# Designing a nanobody against an ACT domain-containing protein

The target is an ACT domain-containing protein from a Candidatus Lokiarchaeota archaeon.

Target: MKYVTELSIFLPNEPGELAELLKELSESEINVRAISVVETADYGLILLLVDKPKKCIDYLEQNGYEFTSTEVIAVKFGKDASDLFNVANSLGNNKINIDYLYLTTTPKYHSVIIVKVDDPDKAIDVLQKQDFELIEGDDL

Starting nanobody, numbered sequentially: QVQLQESGGGLVQPGGSLRLSCAASGSLSSLLGLGWYRQPPGKQREWVATILQDSPGPYADSVKGRFAISRDNAKNTVYLQMNDLKPEDTAVYYCNAVGIFGESWGQGTQVTVSS

Predicted complex (target, then binder):
């Protein structure tokens, strides 16, 4: 699987909401590989990469969470700061728009670039041909 | 930062409808969330509705069943369809966008519900 599923979960800004979600996922044997939180004054958006995305989606649906899923590309960040530039430059030179990207840490990899693009199939092809190491969802 | 510009506000009688629009300066696909807030006269700003990509909702309890949020990616525009308007819906309505690096706000559009 060349895409990684990124879950974006709406949580109200109330104490303990994130902790309760993480507890529930752990009890369902869903392991969090990466997490990023985007806060607003009134709610948070939790960007989540998990080992069992389909099971996690089922759980979120059954328990009434508001969420979306998006396909993203995970690129191993292993050499130096120029990796971010090189990824962005490779995509830009090939007319692929970057919706967003961020750097994260997973249990298996020290640093991973997560990128969302307007043309994921073309982006995968471009990045692989330029010898970037793409990380599959099962491998995070 | 994306720039947001609201339109569609105005004066409407109770029970009427309005559709607010929010034009964004860039692609909506780069945003994690889009939404509407309102500030009633003399009160604090309150959240109204959020749309996550193409999934409408959640909504504040006070507007559930009457308001519908939607987006048009081709036009880089977010909408708030407001039906069965009540005097308590009178407020300045603000468009809000949430990206990976922060929030952006429009300047607001006035909605007045009065007979």

All structures and binding effects here are computed, not measured, and could be mistaken.

## 1. Q53H and G99V

Binder Gln53 packs against target Thr68 and hydrogen-bonds to Thr70, while binder Gly99 grazes target Val38. Is binding preserved with Q53H and G99V?

Prediction: No, it falls far below the starting design, our first reference. No reliable pose emerges. Valine may crowd a tight spot, but either mutation could be responsible.

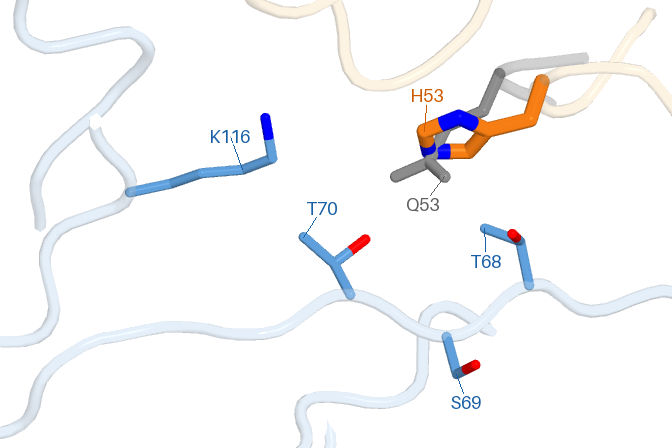
Q53H near target Thr68 and Thr70, with the old side chain gray, the new one orange and target residues blue. In every panel, a dashed line is a polar contact in that particular model; some don't hold up in repeat predictions, and the text doesn't count them.

## 2. Q53A, S55G and N96D

Suppose someone shortens the same Gln53 and replaces Ser55 and Asn96, which brush target Thr68 and Tyr43 respectively. Would that be an upgrade?

Prediction: No, a downgrade. Ala53 loses the Thr70 bond, and binder Leu52 leaves target Leu45. New contacts, including a hydrogen bond from binder Asp54 to target Thr68, apparently cannot compensate.

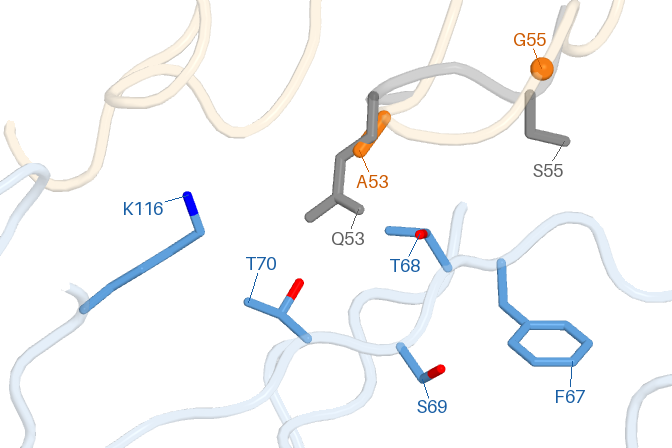
Q53A and S55G near target Phe67, Thr68 and Thr70.

## 3. T50I, L52T and G99W

Binder Leu52 packs against target Leu45 and Phe67. Thr50 skims target Phe10 and Tyr43, and Gly99 skims target Val38. Good idea or bad idea to mutate all three?

Prediction: Bad idea; binding drops sharply, with no dependable pose. Threonine may supply too little hydrophobic surface, or tryptophan too much bulk.

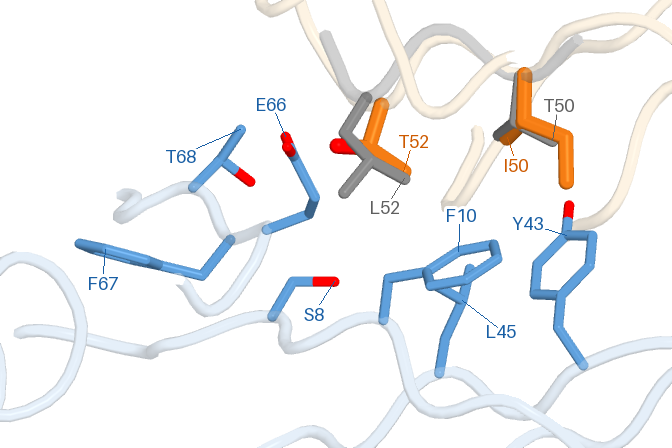
L52T and T50I laid onto the reference pose, near target Phe10, Tyr43, Leu45 and Phe67.

## 4. L52F, P58F and I100L

Besides Leu52, this variant replaces Pro58, resting on target Phe10 and Glu66, and Ile100, resting on target Tyr100 and Tyr102. Should it keep, gain or lose binding?

Prediction: Likely to lose a great deal. The pose becomes uncertain, perhaps because two added rings overfill the interface.

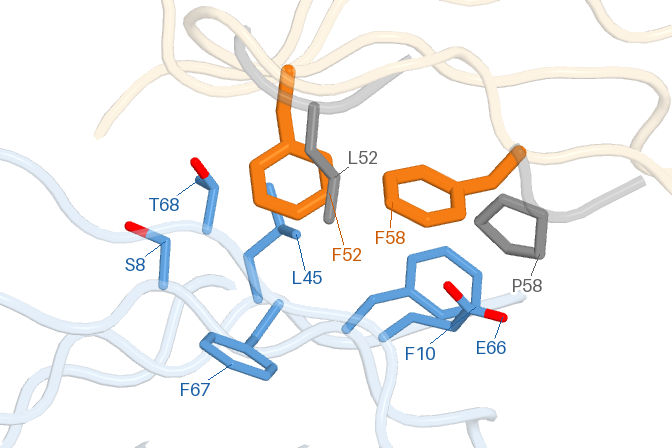
L52F and P58F near target Phe10, Leu45, Glu66 and Phe67.

## 5. G33A and Q53D

Binder Gly33 lies lightly against target Leu45, and Gln53 still meets target Thr68 and Thr70. Does binding survive these mutations?

Prediction: It survives and improves, making this the reference. Asp53 keeps the Thr68 packing without the Thr70 bond, and Ala33 grazes target Tyr43 and Leu45. Binder Leu32 takes over from Leu52 on target Leu45, while Thr50 settles onto target Phe10. Snugger hydrophobic packing may explain the gain.

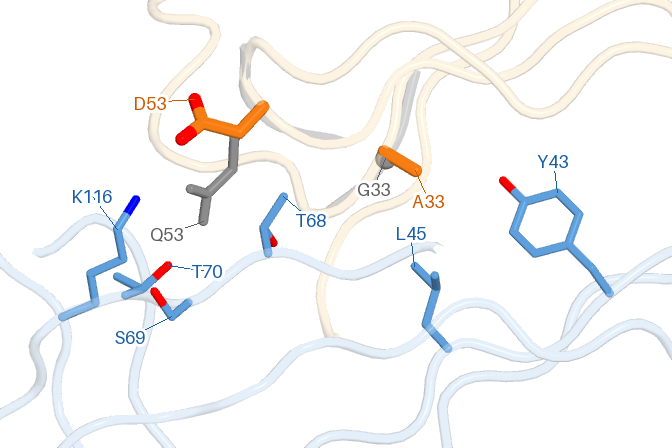
Q53D and G33A near target Tyr43, Leu45, Thr68 and Thr70.

## 6. S30F, S55I and I100L

Binder Ser30 touches target Asp99, Ser55 brushes target Glu66 and Thr68, and Ile100 sits on the target's tyrosine pair. Would these swaps be an upgrade?

Prediction: No, a steep downgrade, without a credible pose. Hydrophobic groups may suit these polar neighbors poorly. I100L again accompanies a loss, though never alone.

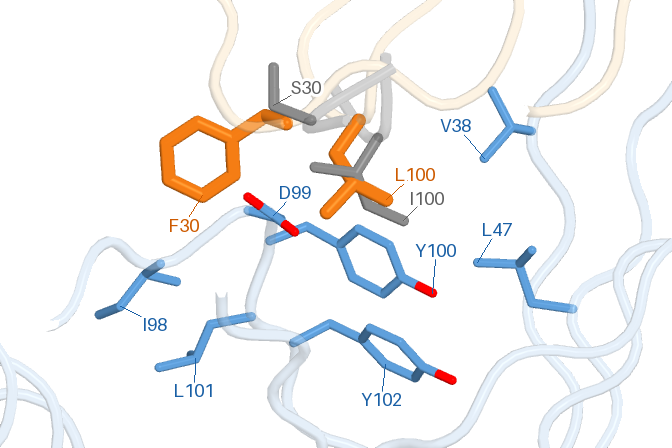
I100L and S30F near target Asp99, Tyr100 and Tyr102.

## 7. A33I and T50M

Binder Ala33 grazes target Tyr43 and Leu45, and Thr50 packs against target Phe10. Is enlarging both a good idea?

Prediction: No, binding plunges and no convincing pose remains. This hydrophobic patch may have little spare room.

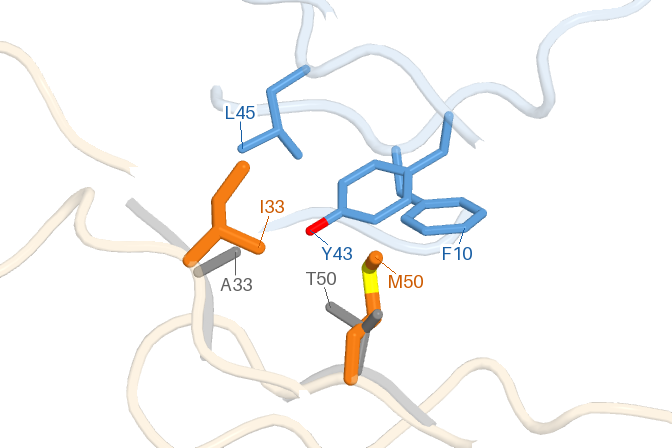
A33I and T50M laid onto the reference pose, near target Phe10, Tyr43 and Leu45.

## 8. L28I, S30R and P58A

Binder Leu28 has no lasting target contact, Ser30 touches target Asp99, and Pro58 meets target Phe10 and Glu66. Will this variant keep, gain or lose binding?

Prediction: Likely to gain, and it becomes the reference. Ile28 stays uninvolved, Arg30 packs against Asp99 without a salt bridge, and Ala58 retains Phe10. Binder Ser29 loses its hydrogen bond to target Asp99, but Ser55 and the Gly57 backbone now bond to target Glu66. Removing proline may let this loop settle better.

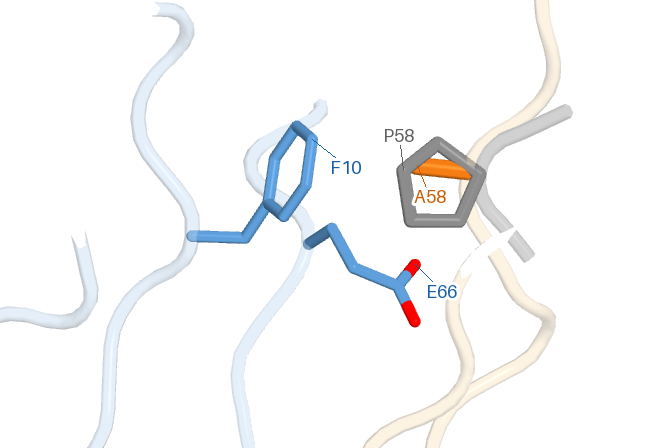
P58A near target Phe10 and Glu66.

## 9. D53I and G57L

Binder Asp53 now only brushes target Thr68, while the Gly57 backbone bonds to target Glu66. Is binding preserved when both turn hydrophobic?

Prediction: No, it is greatly reduced. Ile53 makes equally faint contact, and Leu57 loses the bond. Despite some new contacts, packing on target Tyr100 and Phe10 also suffers. The loop may need glycine's flexibility.

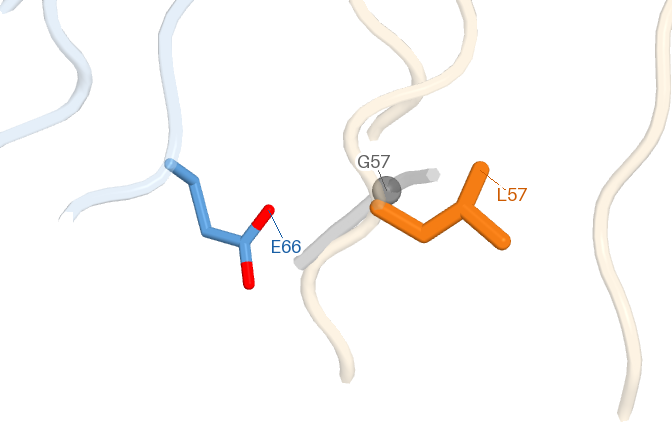
G57L near target Glu66.

## 10. L31F and P56R

Suppose someone replaces binder Leu31, which has no stable target contact, and Pro56, which skims target Glu66. Would that be an upgrade?

Prediction: Yes, an upgrade, and the new reference. Phe31 stays off the target, while Arg56 bonds to Glu66 through its backbone, plausibly using the NH that proline lacks. Binder Ala33 also packs against target Leu45, and the Asp53 backbone bonds to target Thr68. Neither mutation can claim sole credit.

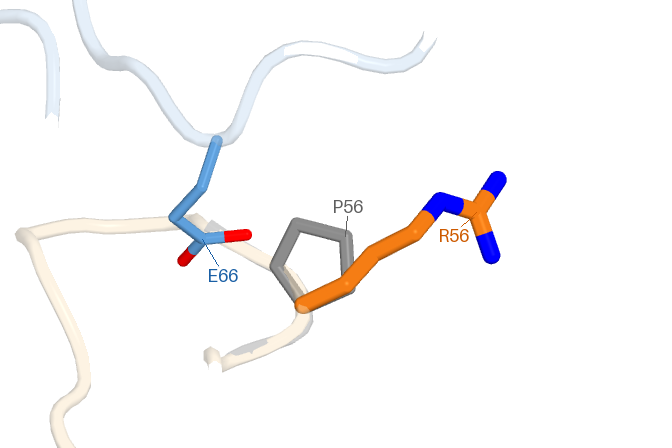
P56R near target Glu66.

## 11. L32M, G57E and F101T

Binder Leu32 nestles among target Val38, Leu45, Leu47 and Tyr100. Gly57 bonds to target Glu66, and Phe101 grazes target Leu101. Are these mutations a good idea or a bad one?

Prediction: Bad; affinity falls steeply. Met32 loses Leu45, Thr101 drifts away, and Glu57 loses the backbone bond. A new salt bridge from binder Arg56 to target Glu61 seems insufficient to make up for this.

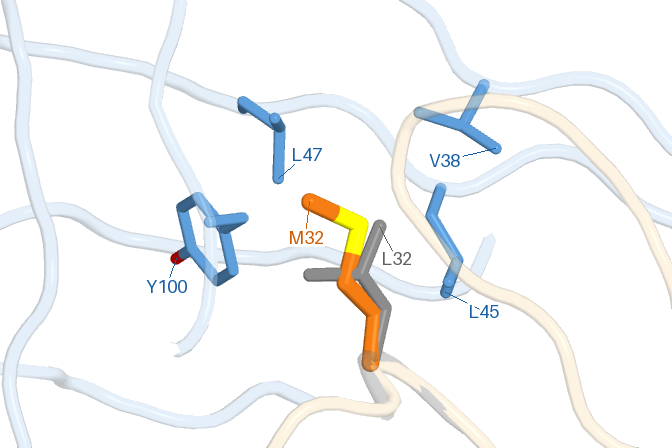
L32M near target Val38, Leu45, Leu47 and Tyr100.

## 12. A33L and G57N

Binder Ala33 rests on target Leu45, and Gly57 holds target Glu66. Should this variant keep, gain or lose binding?

Prediction: Likely to lose heavily, with no trustworthy pose. As variants 7, 9 and 11 also suggest, both positions may need to stay small.

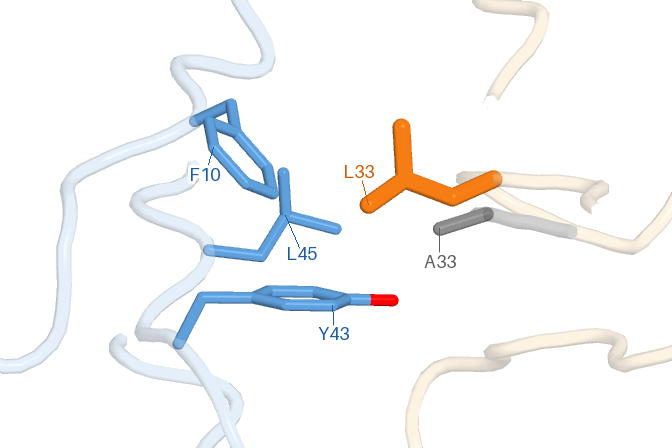
A33L near target Phe10, Tyr43 and Leu45.

## 13. S29Y and S55D

The backbone of binder Ser29 hydrogen-bonds to target Lys116, and Ser55 bonds to target Glu66. Is binding preserved after these swaps?

Prediction: No, it is much weaker. Tyr29 keeps its backbone bond, but Asp55 disengages and binder Arg56 trades target Glu66 for the Phe67 backbone. Repulsion between Asp55 and Glu66 may contribute.

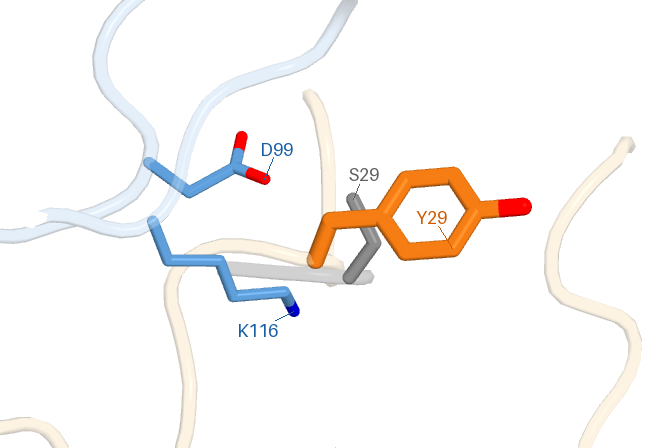
S29Y near target Asp99 and Lys116.

## 14. R30A, T50K and S55K

Binder Arg30 touches target Asp99, Thr50 packs against target Phe10 and Tyr43, and Ser55 bonds to target Glu66. Would this variant be an upgrade?

Prediction: No, a major downgrade. Ala30 retains Asp99 and Lys50 forms a salt bridge with Glu66, but Lys55 disengages. Binder Leu32, Ala33 and Trp47 lose target Val38, Leu45 and Phe10 respectively, probably outweighing the charge pair. Since neither charge at position 55 keeps the bond, serine's small hydroxyl may be what fits.

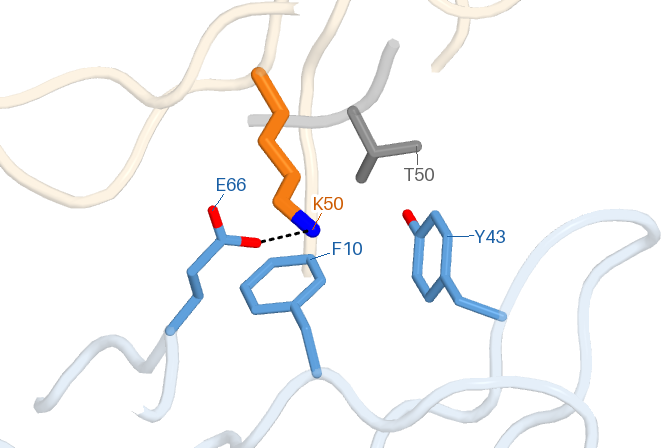
T50K near target Phe10, Tyr43 and Glu66.

## 15. L32H and L52R

Binder Leu32 fills the hydrophobic patch around target Leu45, and Leu52 now lies against target Glu66, Phe67 and Thr68. Are polar replacements a good idea?

Prediction: No, binding drops sharply. His32 hydrogen-bonds to target Ser8 and Tyr100, and Arg52 forms a salt bridge with Glu66. However, the pose shifts, and binder Trp47 leaves target Phe10 and Asp42. The new polar bonds seem a poor trade for the lost packing.

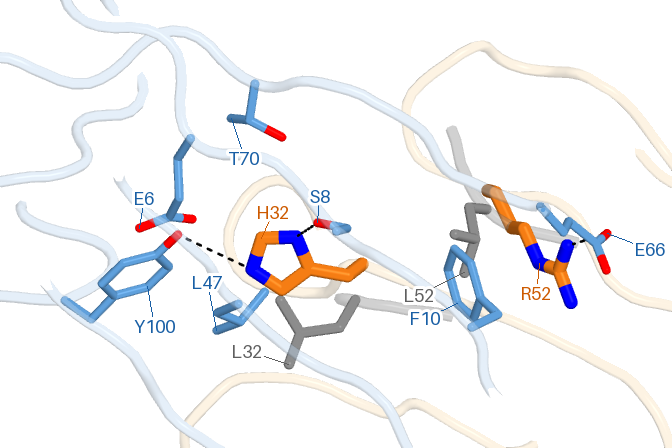
L32H and L52R near target Ser8, Phe10, Glu66 and Tyr100.

## What the predictions favor

Variant 10 is the best overall, carrying L28I, S30R, L31F, G33A, Q53D, P56R and P58A. It has a confidently modelled interface and is predicted to bind far better than the starting design.

Final sequence: QVQLQESGGGLVQPGGSLRLSCAASGSISRFLALGWYRQPPGKQREWVATILDDSRGAYADSVKGRFAISRDNAKNTVYLQMNDLKPEDTAVYYCNAVGIFGESWGQGTQVTVSS

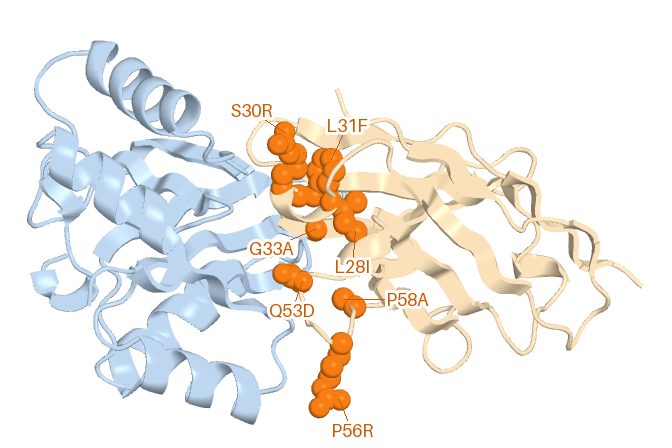
The final complex, with the target pale blue, the binder pale orange and side chains that differ from the start as orange spheres.

The predictions favor close hydrophobic packing on the target's strands. Binder Leu32 and a small Ala33 cover the Leu45 patch, Trp47, Thr50 and Ala58 surround target Phe10, Leu52 meets target Phe67, and Ile100 lies on target Tyr100 and Tyr102.

Hydrogen bonds frame this packing. Target Glu66 is held by binder Ser55 and the backbone at 56 and 57, favoring serine, a non-proline residue and glycine there. The backbones of binder Ser29 and Asp53 bond to target Lys116 and Thr68, and binder Tyr37 bonds to target Asp42.

The predictions discourage bulk at binder positions 33, 50, 57 and 99, replacing Leu32, Leu52 or Ser55, and buying salt bridges at the cost of packing. Every variant combines mutations, so these single-position preferences remain inferences.